# Nanobody variants against the TNase-like domain of Drosophila SND1

The site on this target mixes greasy and polar chemistry: tryptophan, methionine and isoleucine lie among asparagines, a serine and arginines. A binder has to cover the nonpolar surface without stripping water from polar groups and leaving them unpaired.

The target is the TNase-like domain of Staphylococcal nuclease domain-containing protein 1 (SND1) from Drosophila melanogaster, and the binder is a 118-residue nanobody. All structures and binding outcomes here are predictions, with no experiment behind them.

Target sequence: NPVKAIIEHVRDGSTVRAFLLPDFHYITLMISGIRCPGVKLDADGKPDLSVKVPFADEARYYVETRLLQRDVEIRLESVNNSNFIGTILYPKGNIAESLLREGLAKCVDWSMAVMKTGTDKLRAAERFAKEKRLRQWQD

Starting nanobody: EVQLLESGGGEVQPGGSLRLSCAASGFTLSADFMHWYRQAPGKQREWVSTIEINGNTPYAESVKGRFTISRDNAKNTLYLQMSSLRAEDTAVYYCARLDIGSGGIDVWGQGTLVTVKP

Here is the predicted structure of the unmutated complex.
């Protein structure tokens, strides 16, 4: 069952930190089914801010303006080490579907396979963005 | 140094079986999501199967019922048991570790070739 949560920090378009309610457990959540462009890492595993990744800032901003410090529902689907993998549900539905439809994310097969439901909608949203040549699909 | 080394590839007739191994060093294999991918000639690398930390094992639709992913924690080794092999299974098979920070693969093995004769 989905749990209520508050999004506290958006690391990139497909990774957030959240408080799970009512106990306020603080987690890192990877959004199921997708990956947004993110920051490149250097040899020490630290962000390499000298490398600009196309659409990374836009994807992060998209999620920030819609989810940051808002009440959402999270469906937890899997755990990897200390991190959770799950679906974030906000008033317009699944944020992953929204990101895909905008061309700000791509489907990731292994992550789709951990989802219980909703994978067909994600592939349809990705196809929409491809057909419209949005952002990551513009060429 | 974190390393993954695949073995067990070879030639096989349609309907045959092979078991691939992936020896991990420099990290504890059971502490991470581990994957098998494959890349057929002229195609992009595609996901085959995952073993999650909790033991769940999702598979690509094309291999469900024919392939089994497993691990032996004592040997720190990942396996892919392949049966009912078909010509379309011909590919270089790679094991891989998920990097949680990026959501992508941070360690790839060198690959092992599986050829299913037509």
């Amino acid at each position: 069952n989905p749990v209520k949560a508050i999004i506290e920090h958006v690391r990139d378009g497909s990774t957030v930190r959240a408080f799970l309610l009512p106990d306020f457990h603080y987690i890192t959540l990877m959004i199921s089914g997708i990956r947004c462009p993110g920051v490149k890492l250097d040899a020490d595993g630290k962000p390499d801010l000298s490398v600009k990744v196309p659409f990374a800032d836009e994807a992060r901003y998209y999620v920030e303006t819609r989810l940051l410090q808002r009440d959402v529902e999270i469906r937890l689907e899997s755990v990897n080490n200390s991190n959770f993998i799950g679906t974030i549900l906000y008033p317009k539905g699944n944020i992953a579907e929204s990101l895909l439809r905008e061309g700000l994310a791509k489907c990731v097969d292994w992550s789709m396979a951990v989802m219980k439901t909703g994978t067909d909608k994600l592939r349809a949203a990705e196809r929409f963005a491809k057909e419209k040549r949005l952002r990551q699909w513009q060429d | 140094e974190v390393q993954l080394l695949e073995s067990g590839g070879g030639e096989v007739q349609p309907g045959g079986s092979l078991r691939l191994s992936c020896a991990a060093s420099g990290f504890t294999l059971s502490a991470d999501f581990m994957h098998w991918y494959r890349q057929a000639p002229g195609k992009q690398r595609e996901w085959v199967s995952t073993i999650e930390i909790n033991g769940n094992t999702p598979y690509a639709e094309s291999v469900k019922g024919r392939f089994t992913i497993s691990r032996d924690n004592a040997k720190n080794t990942l396996y892919l048991q392949m049966s009912s092999l078909r010509a379309e299974d011909t590919a270089v098979y790679y094991c891989a570790r998920l990097d949680i920070g990026s959501g992508g693969i941070d360690v790839w093995g060198q690959g092992t070739l599986v050829t299913v004769k037509p």

Numbering is sequential along each chain and follows no antibody scheme. Each variant is built on the running best, initially the starting nanobody.

## Alanine 31 to serine, isoleucine 100 to leucine

The binder's Ala31, in CDR1, grazes target Asn81, while Ile100, in CDR3, rests against target Met30, Asn80 and Asn83. With both mutations, the binder likely ranks alongside the running best, and neither is kept.

Ser31 makes a backbone hydrogen bond to Asn81, as does binder Gly101 to target Arg11. Leu100 leaves Met30 and Asn83 to lie against Asn80 and Asn81, so lost packing may offset the polar gains.

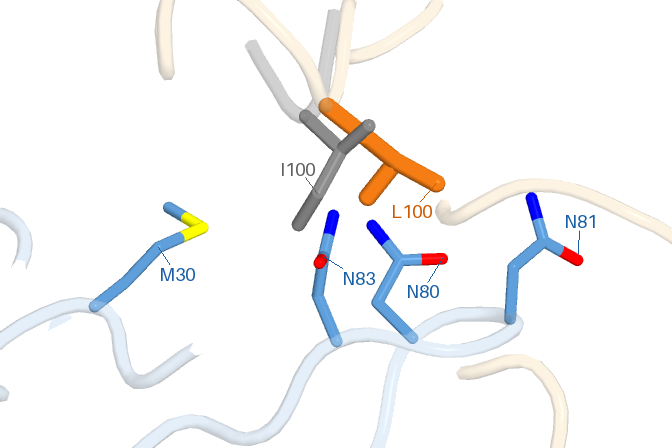
Isoleucine 100 to leucine near target Met30, Asn80, Asn81 and Asn83, with the old side chain gray, the new one orange and target residues blue. Each close-up shows one of several predicted models, with close polar atoms joined by dashes; some don't hold up in repeat predictions, and the text doesn't count them.

## Glutamate 52 to valine, glycine 103 to tryptophan

Glu52, in CDR2, hydrogen-bonds to target Ser78, and Gly103, in CDR3, skims target Met30, Arg35 and Trp110. This variant is predicted to bind no differently from the running best, which stays.

Val52 gives up the hydrogen bond, while Trp103 covers target Thr15, Met30, Asn83 and Ile85. A loss and a gain may cancel, but neither is isolated.

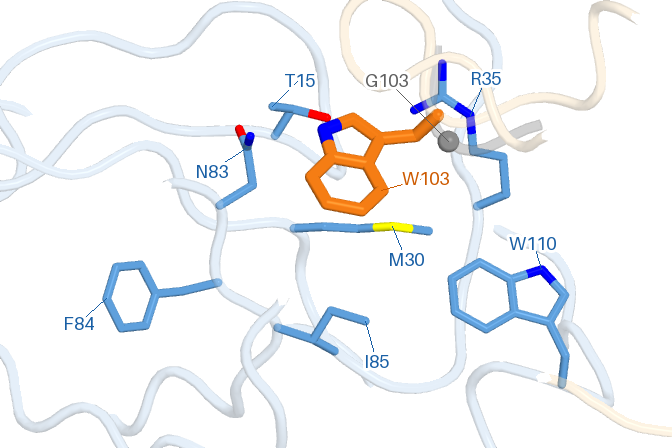
Glycine 103 to tryptophan, with target Thr15, Met30, Asn83 and Ile85.

## Phenylalanine 33 to glycine, glutamate 52 to tyrosine

Phe33, in CDR1, contacts target Val79, Asn80, Ile85 and Trp110, and binder Glu52 bonds to target Ser78. If these mutations were made, binding would probably be compromised, so they are dropped.

Tyr52 lies against target Ser78, Ile85, Trp110 and Val114 and bonds to the Trp110 backbone. Gly33 offers only a backbone hydrogen bond to Asn80. The tyrosine may not make up for the missing side chain at 33, though either mutation could be responsible.

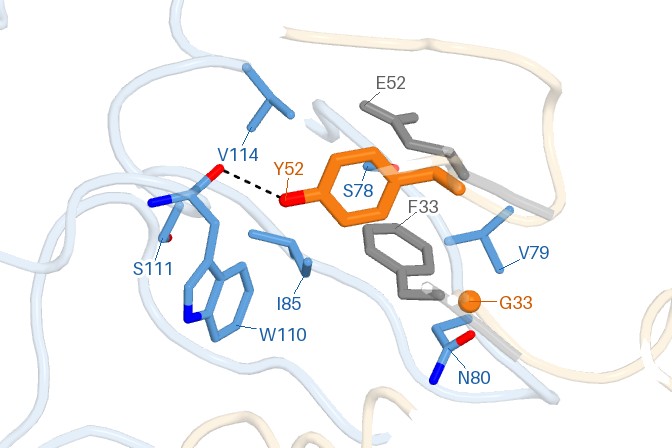
Glutamate 52 to tyrosine and phenylalanine 33 to glycine, with target Ser78, Asn80, Ile85 and Trp110.

## Glycine 103 to asparagine

Binder Gly103 has only glancing contact with target Met30, Arg35 and Trp110. Following this mutation, predicted affinity is maintained relative to the running best, and glycine stays.

Asn103 meets Met30 and makes a backbone hydrogen bond to Arg35, but binder Ile100 loses target Met30 and Asn83. The loop seems to trade one set of contacts for another.

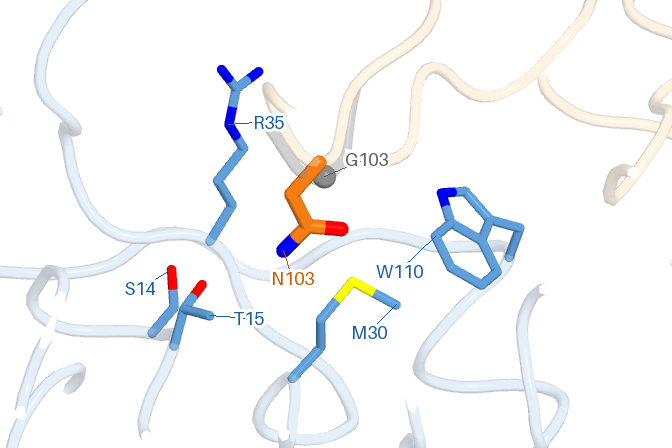
Glycine 103 to asparagine, with target Met30, Arg35 and Trp110.

## Phenylalanine 33 to proline, isoleucine 100 to leucine

Between them, binder Phe33 and Ile100 cover target Met30, Val79, Asn80, Asn83, Ile85 and Trp110. Computed affinity after these mutations stands far below that of the running best, and the pair is discarded.

The binder cannot be placed reliably, so no contacts explain the result. Leucine 100 is tolerated alongside serine 31, which casts suspicion on proline: it restricts the backbone and lacks an amide hydrogen.

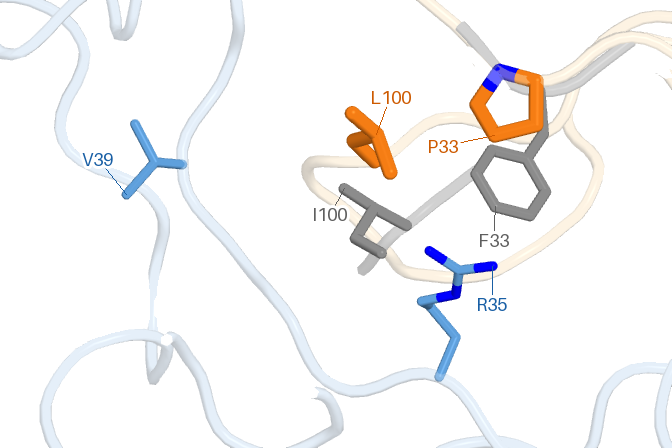
Isoleucine 100 to leucine and phenylalanine 33 to proline, with the old binder laid onto the new pose near target Arg35 and Val39.

## Isoleucine 100 to phenylalanine

Binder Ile100 sits against target Met30, Asn80 and Asn83. With phenylalanine here, the binder likely ranks above the running best, and the mutation is carried forward.

Phe100 keeps Met30 and Asn83 and reaches target Phe84 and Ile85. A broad, flat ring probably covers this largely nonpolar patch better than a branched chain does.

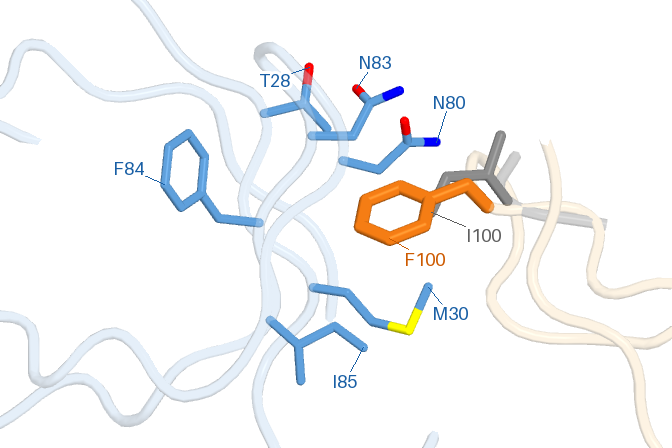
Isoleucine 100 to phenylalanine, with target Met30, Asn83, Phe84 and Ile85.

## Leucine 98 to valine, glycine 104 to aspartate

In CDR3, Leu98 leans on target Trp110 and Gly104 brushes target Arg35. This variant is predicted to be a weaker binder than the running best and is set aside.

Val98 still touches Trp110, and Asp104 forms a salt bridge with Arg35. Shorter valine may pack less well, or aspartate may cost desolvation and backbone freedom; the pair does not separate these possibilities.

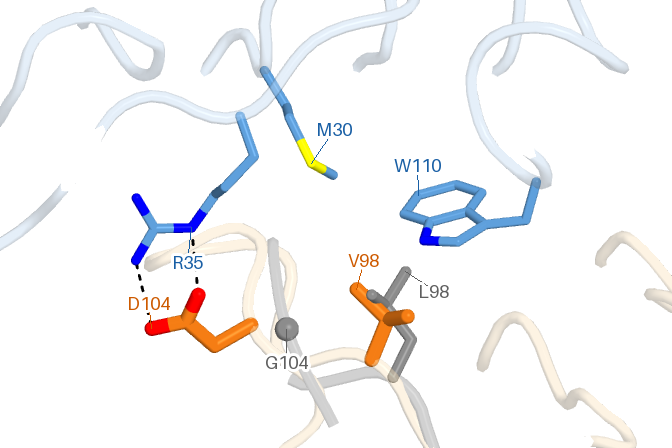
Leucine 98 to valine and glycine 104 to aspartate, with target Met30, Arg35 and Trp110.

## Phenylalanine 100 to methionine

Binder Phe100 covers target Met30, Asn83, Phe84 and Ile85. If methionine replaced it, binding would probably be slightly compromised, so the ring stays.

Met100 holds Met30 and Asn83 and adds target Asn80, but misses Phe84 and Ile85. A flexible hydrophobic chain appears to replace much, though not all, of the ring's packing.

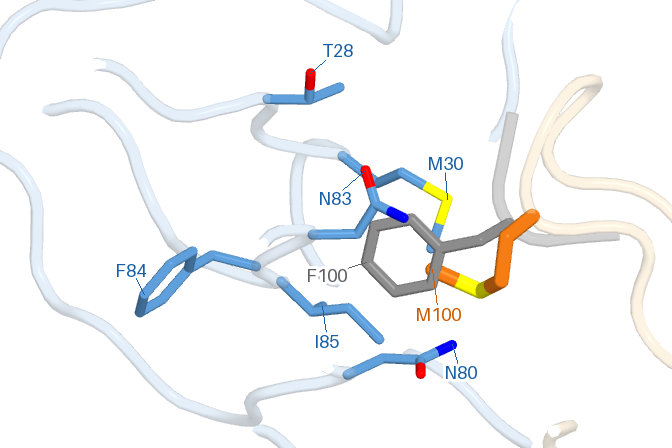
Phenylalanine 100 to methionine, with target Met30, Asn80, Asn83, Phe84 and Ile85.

## Leucine 98 to tyrosine

Binder Leu98 rests on target Trp110. Following this mutation, modelled affinity decreases relative to the running best, which is retained.

Tyr98 also rests on Trp110, while binder Phe100 shifts from target Phe84 to Asn80. The larger ring may fit this version of CDR3 awkwardly, but the contacts give no clear cause.

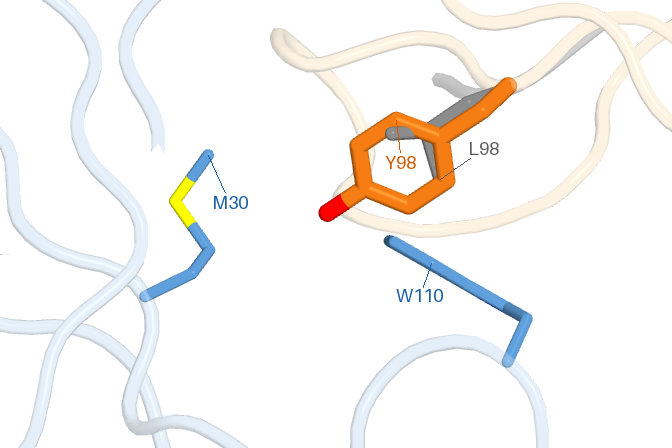
Leucine 98 to tyrosine, with target Met30 and Trp110.

## Serine 102 to glutamine

Ser102, in CDR3, makes a backbone hydrogen bond to target Arg35. Expected affinity after the mutation stands level with that of the running best, so serine remains.

Gln102 preserves that bond and adds contact with target Leu41. An interaction made through the backbone plausibly depends little on the side chain.

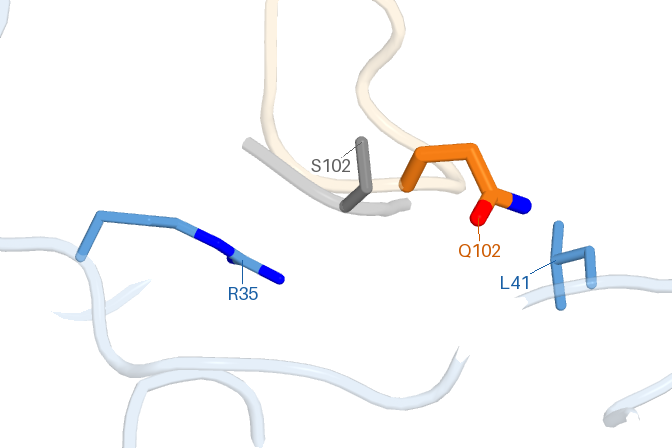
Serine 102 to glutamine, with target Arg35 and Leu41.

## Glycine 103 to tyrosine

In the running best, Gly103 makes a backbone hydrogen bond to target Arg35. With tyrosine here, the binder likely ranks below the running best, and glycine is kept.

Tyr103 bonds to target Arg11 and lies against it, Thr15, Thr28, Met30 and Arg35, but the backbone bond disappears. That loss may outweigh the added packing. The tolerated tryptophan and asparagine variants come from a design that has no such bond to lose.

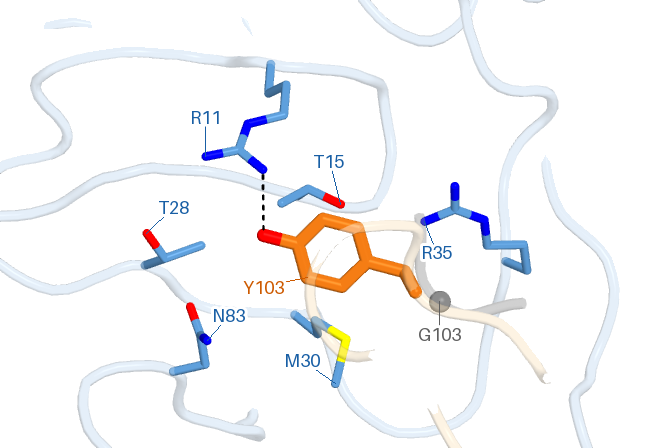
Glycine 103 to tyrosine, with target Arg11, Thr15, Thr28, Met30 and Arg35.

## Isoleucine 53 to asparagine

Ile53, in CDR2, touches target Asn80. The asparagine variant is predicted to be no different from the running best in binding and is not adopted.

Asn53 keeps the contact, suggesting that it need not be hydrophobic. Binder Phe100 loses target Phe84 here without apparent cost, so that contact alone is unlikely to explain other outcomes.

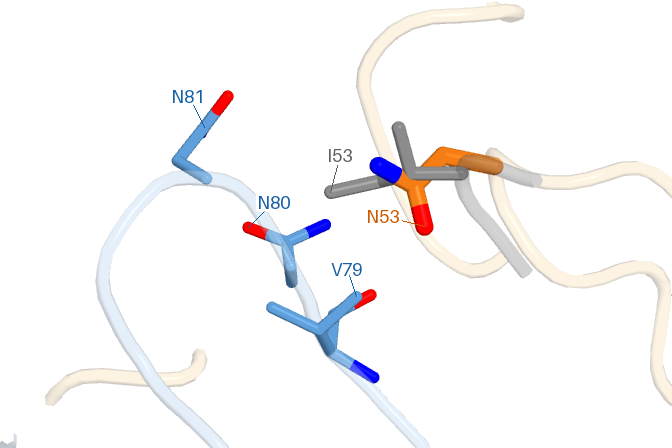
Isoleucine 53 to asparagine, with target Val79, Asn80 and Asn81.

## Glutamate 52 to histidine

Binder Glu52 hydrogen-bonds to target Ser78. If histidine took its place, binding would probably suffer, so glutamate stays.

His52 also bonds to Ser78, but binder Phe33 loses contact with target Trp110. The imidazole may preserve the local bond while disturbing neighbouring packing.

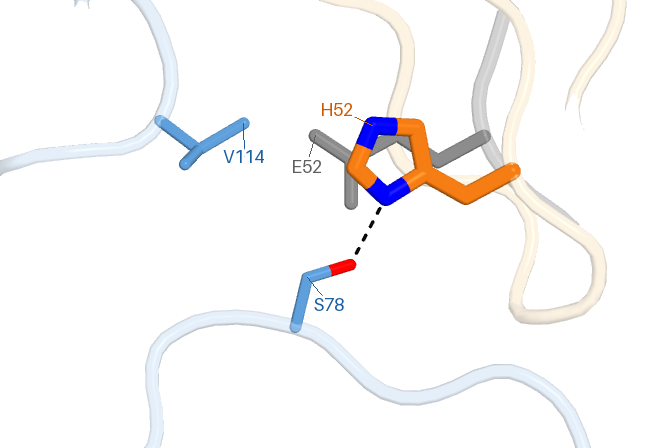
Glutamate 52 to histidine, with target Ser78 and Val114.

## Phenylalanine 100 to leucine

Binder Phe100 spans target Met30, Asn83, Phe84 and Ile85. With the running best as reference, computed affinity decreases following this mutation, and it is dropped.

Leu100 reaches the same residues except Phe84 and adds target Asn80. Since isoleucine and methionine also trail phenylalanine, the ring's area and shape probably matter.

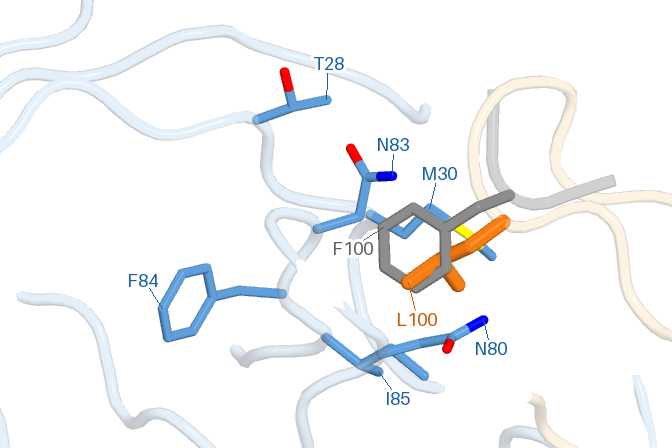
Phenylalanine 100 to leucine, with target Met30, Asn83, Phe84 and Ile85.

## Leucine 98 to tyrosine, glycine 104 to aspartate

Binder Leu98 contacts target Trp110, and binder Gly104 just reaches target Arg35. Predicted affinity after both mutations stands above that of the running best, and both are carried forward.

Tyr98 lies on Trp110, Asp104 forms a salt bridge with Arg35, and binder Phe100 gains target Asn80 without losing Phe84. Tyrosine alone ranks lower, as does aspartate paired with valine 98, so the benefit appears to depend on context. Perhaps the salt bridge holds CDR3 in a shape that accommodates the ring, though aspartate alone is untested.

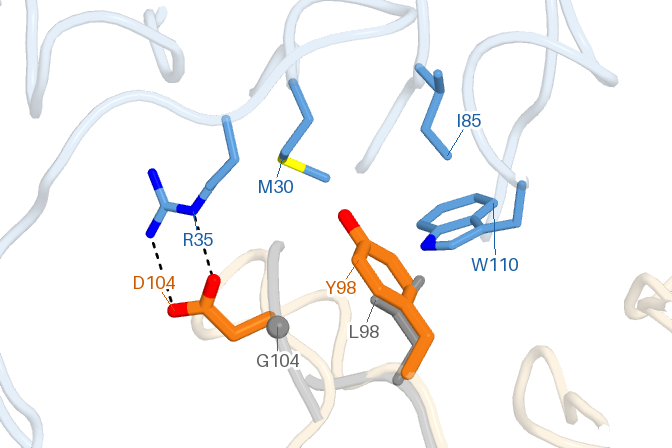
Leucine 98 to tyrosine and glycine 104 to aspartate, with target Met30, Arg35, Ile85 and Trp110.

## Phenylalanine 33 to valine

Binder Phe33 now touches target Ile85 and Trp110. The valine variant is predicted to be a stronger binder than the running best and replaces it.

Val33 keeps only Trp110, but CDR2 gains hydrogen bonds: Glu52 and the Ile53 backbone to target Asn80, and Asn54 to target Ser78. A smaller side chain may let CDR2 settle closer, while retaining nonpolar bulk that glycine lacks and avoiding proline's backbone constraint.

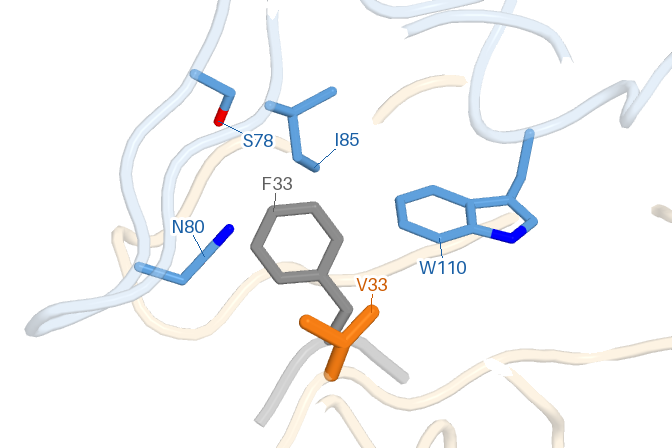
Phenylalanine 33 to valine, with target Ser78, Asn80, Ile85 and Trp110.

## The resulting design

The overall best carries phenylalanine 33 to valine, leucine 98 to tyrosine, isoleucine 100 to phenylalanine and glycine 104 to aspartate. Its predicted binding ranks far above that of the start, and its interface is modelled with confidence.

Final nanobody: EVQLLESGGGEVQPGGSLRLSCAASGFTLSADVMHWYRQAPGKQREWVSTIEINGNTPYAESVKGRFTISRDNAKNTLYLQMSSLRAEDTAVYYCARYDFGSGDIDVWGQGTLVTVKP

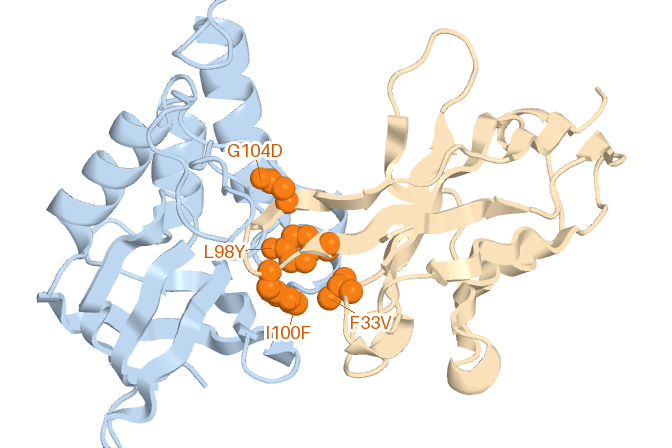
The whole final complex, with the target pale blue, the binder pale orange and side chains that differ from the start as orange spheres.

## What this target wants from a binder

The predictions favor enclosing target Trp110 with binder Val33, His35, Trp47 and Tyr98, while binder Trp47 and Pro58 cover target Ala113. At binder position 100, facing target Met30 and Asn83, they prefer phenylalanine to isoleucine, leucine and, narrowly, methionine.

Polar contacts complete the favored interface. Binder Glu52, Asn54 and the Ile53 backbone pair with the target stretch from Ser78 to Asn80, apparently helped by a compact hydrophobic residue at binder position 33. Target Arg35 takes backbone hydrogen bonds at binder positions 102 and 103 and a salt bridge from Asp104, which is favored together with Tyr98. Binder positions 53 and 102 tolerate the polar replacements tried.

On the binder, the predictions argue against histidine at 52, tyrosine at 103 and tyrosine at 98 without Asp104. Glycine or proline at 33 and valine at 98 are also suspect, although each appears only in a paired change. Added contacts alone do not reliably improve predicted binding, so each mutation is best judged along with its effect on neighbouring residues.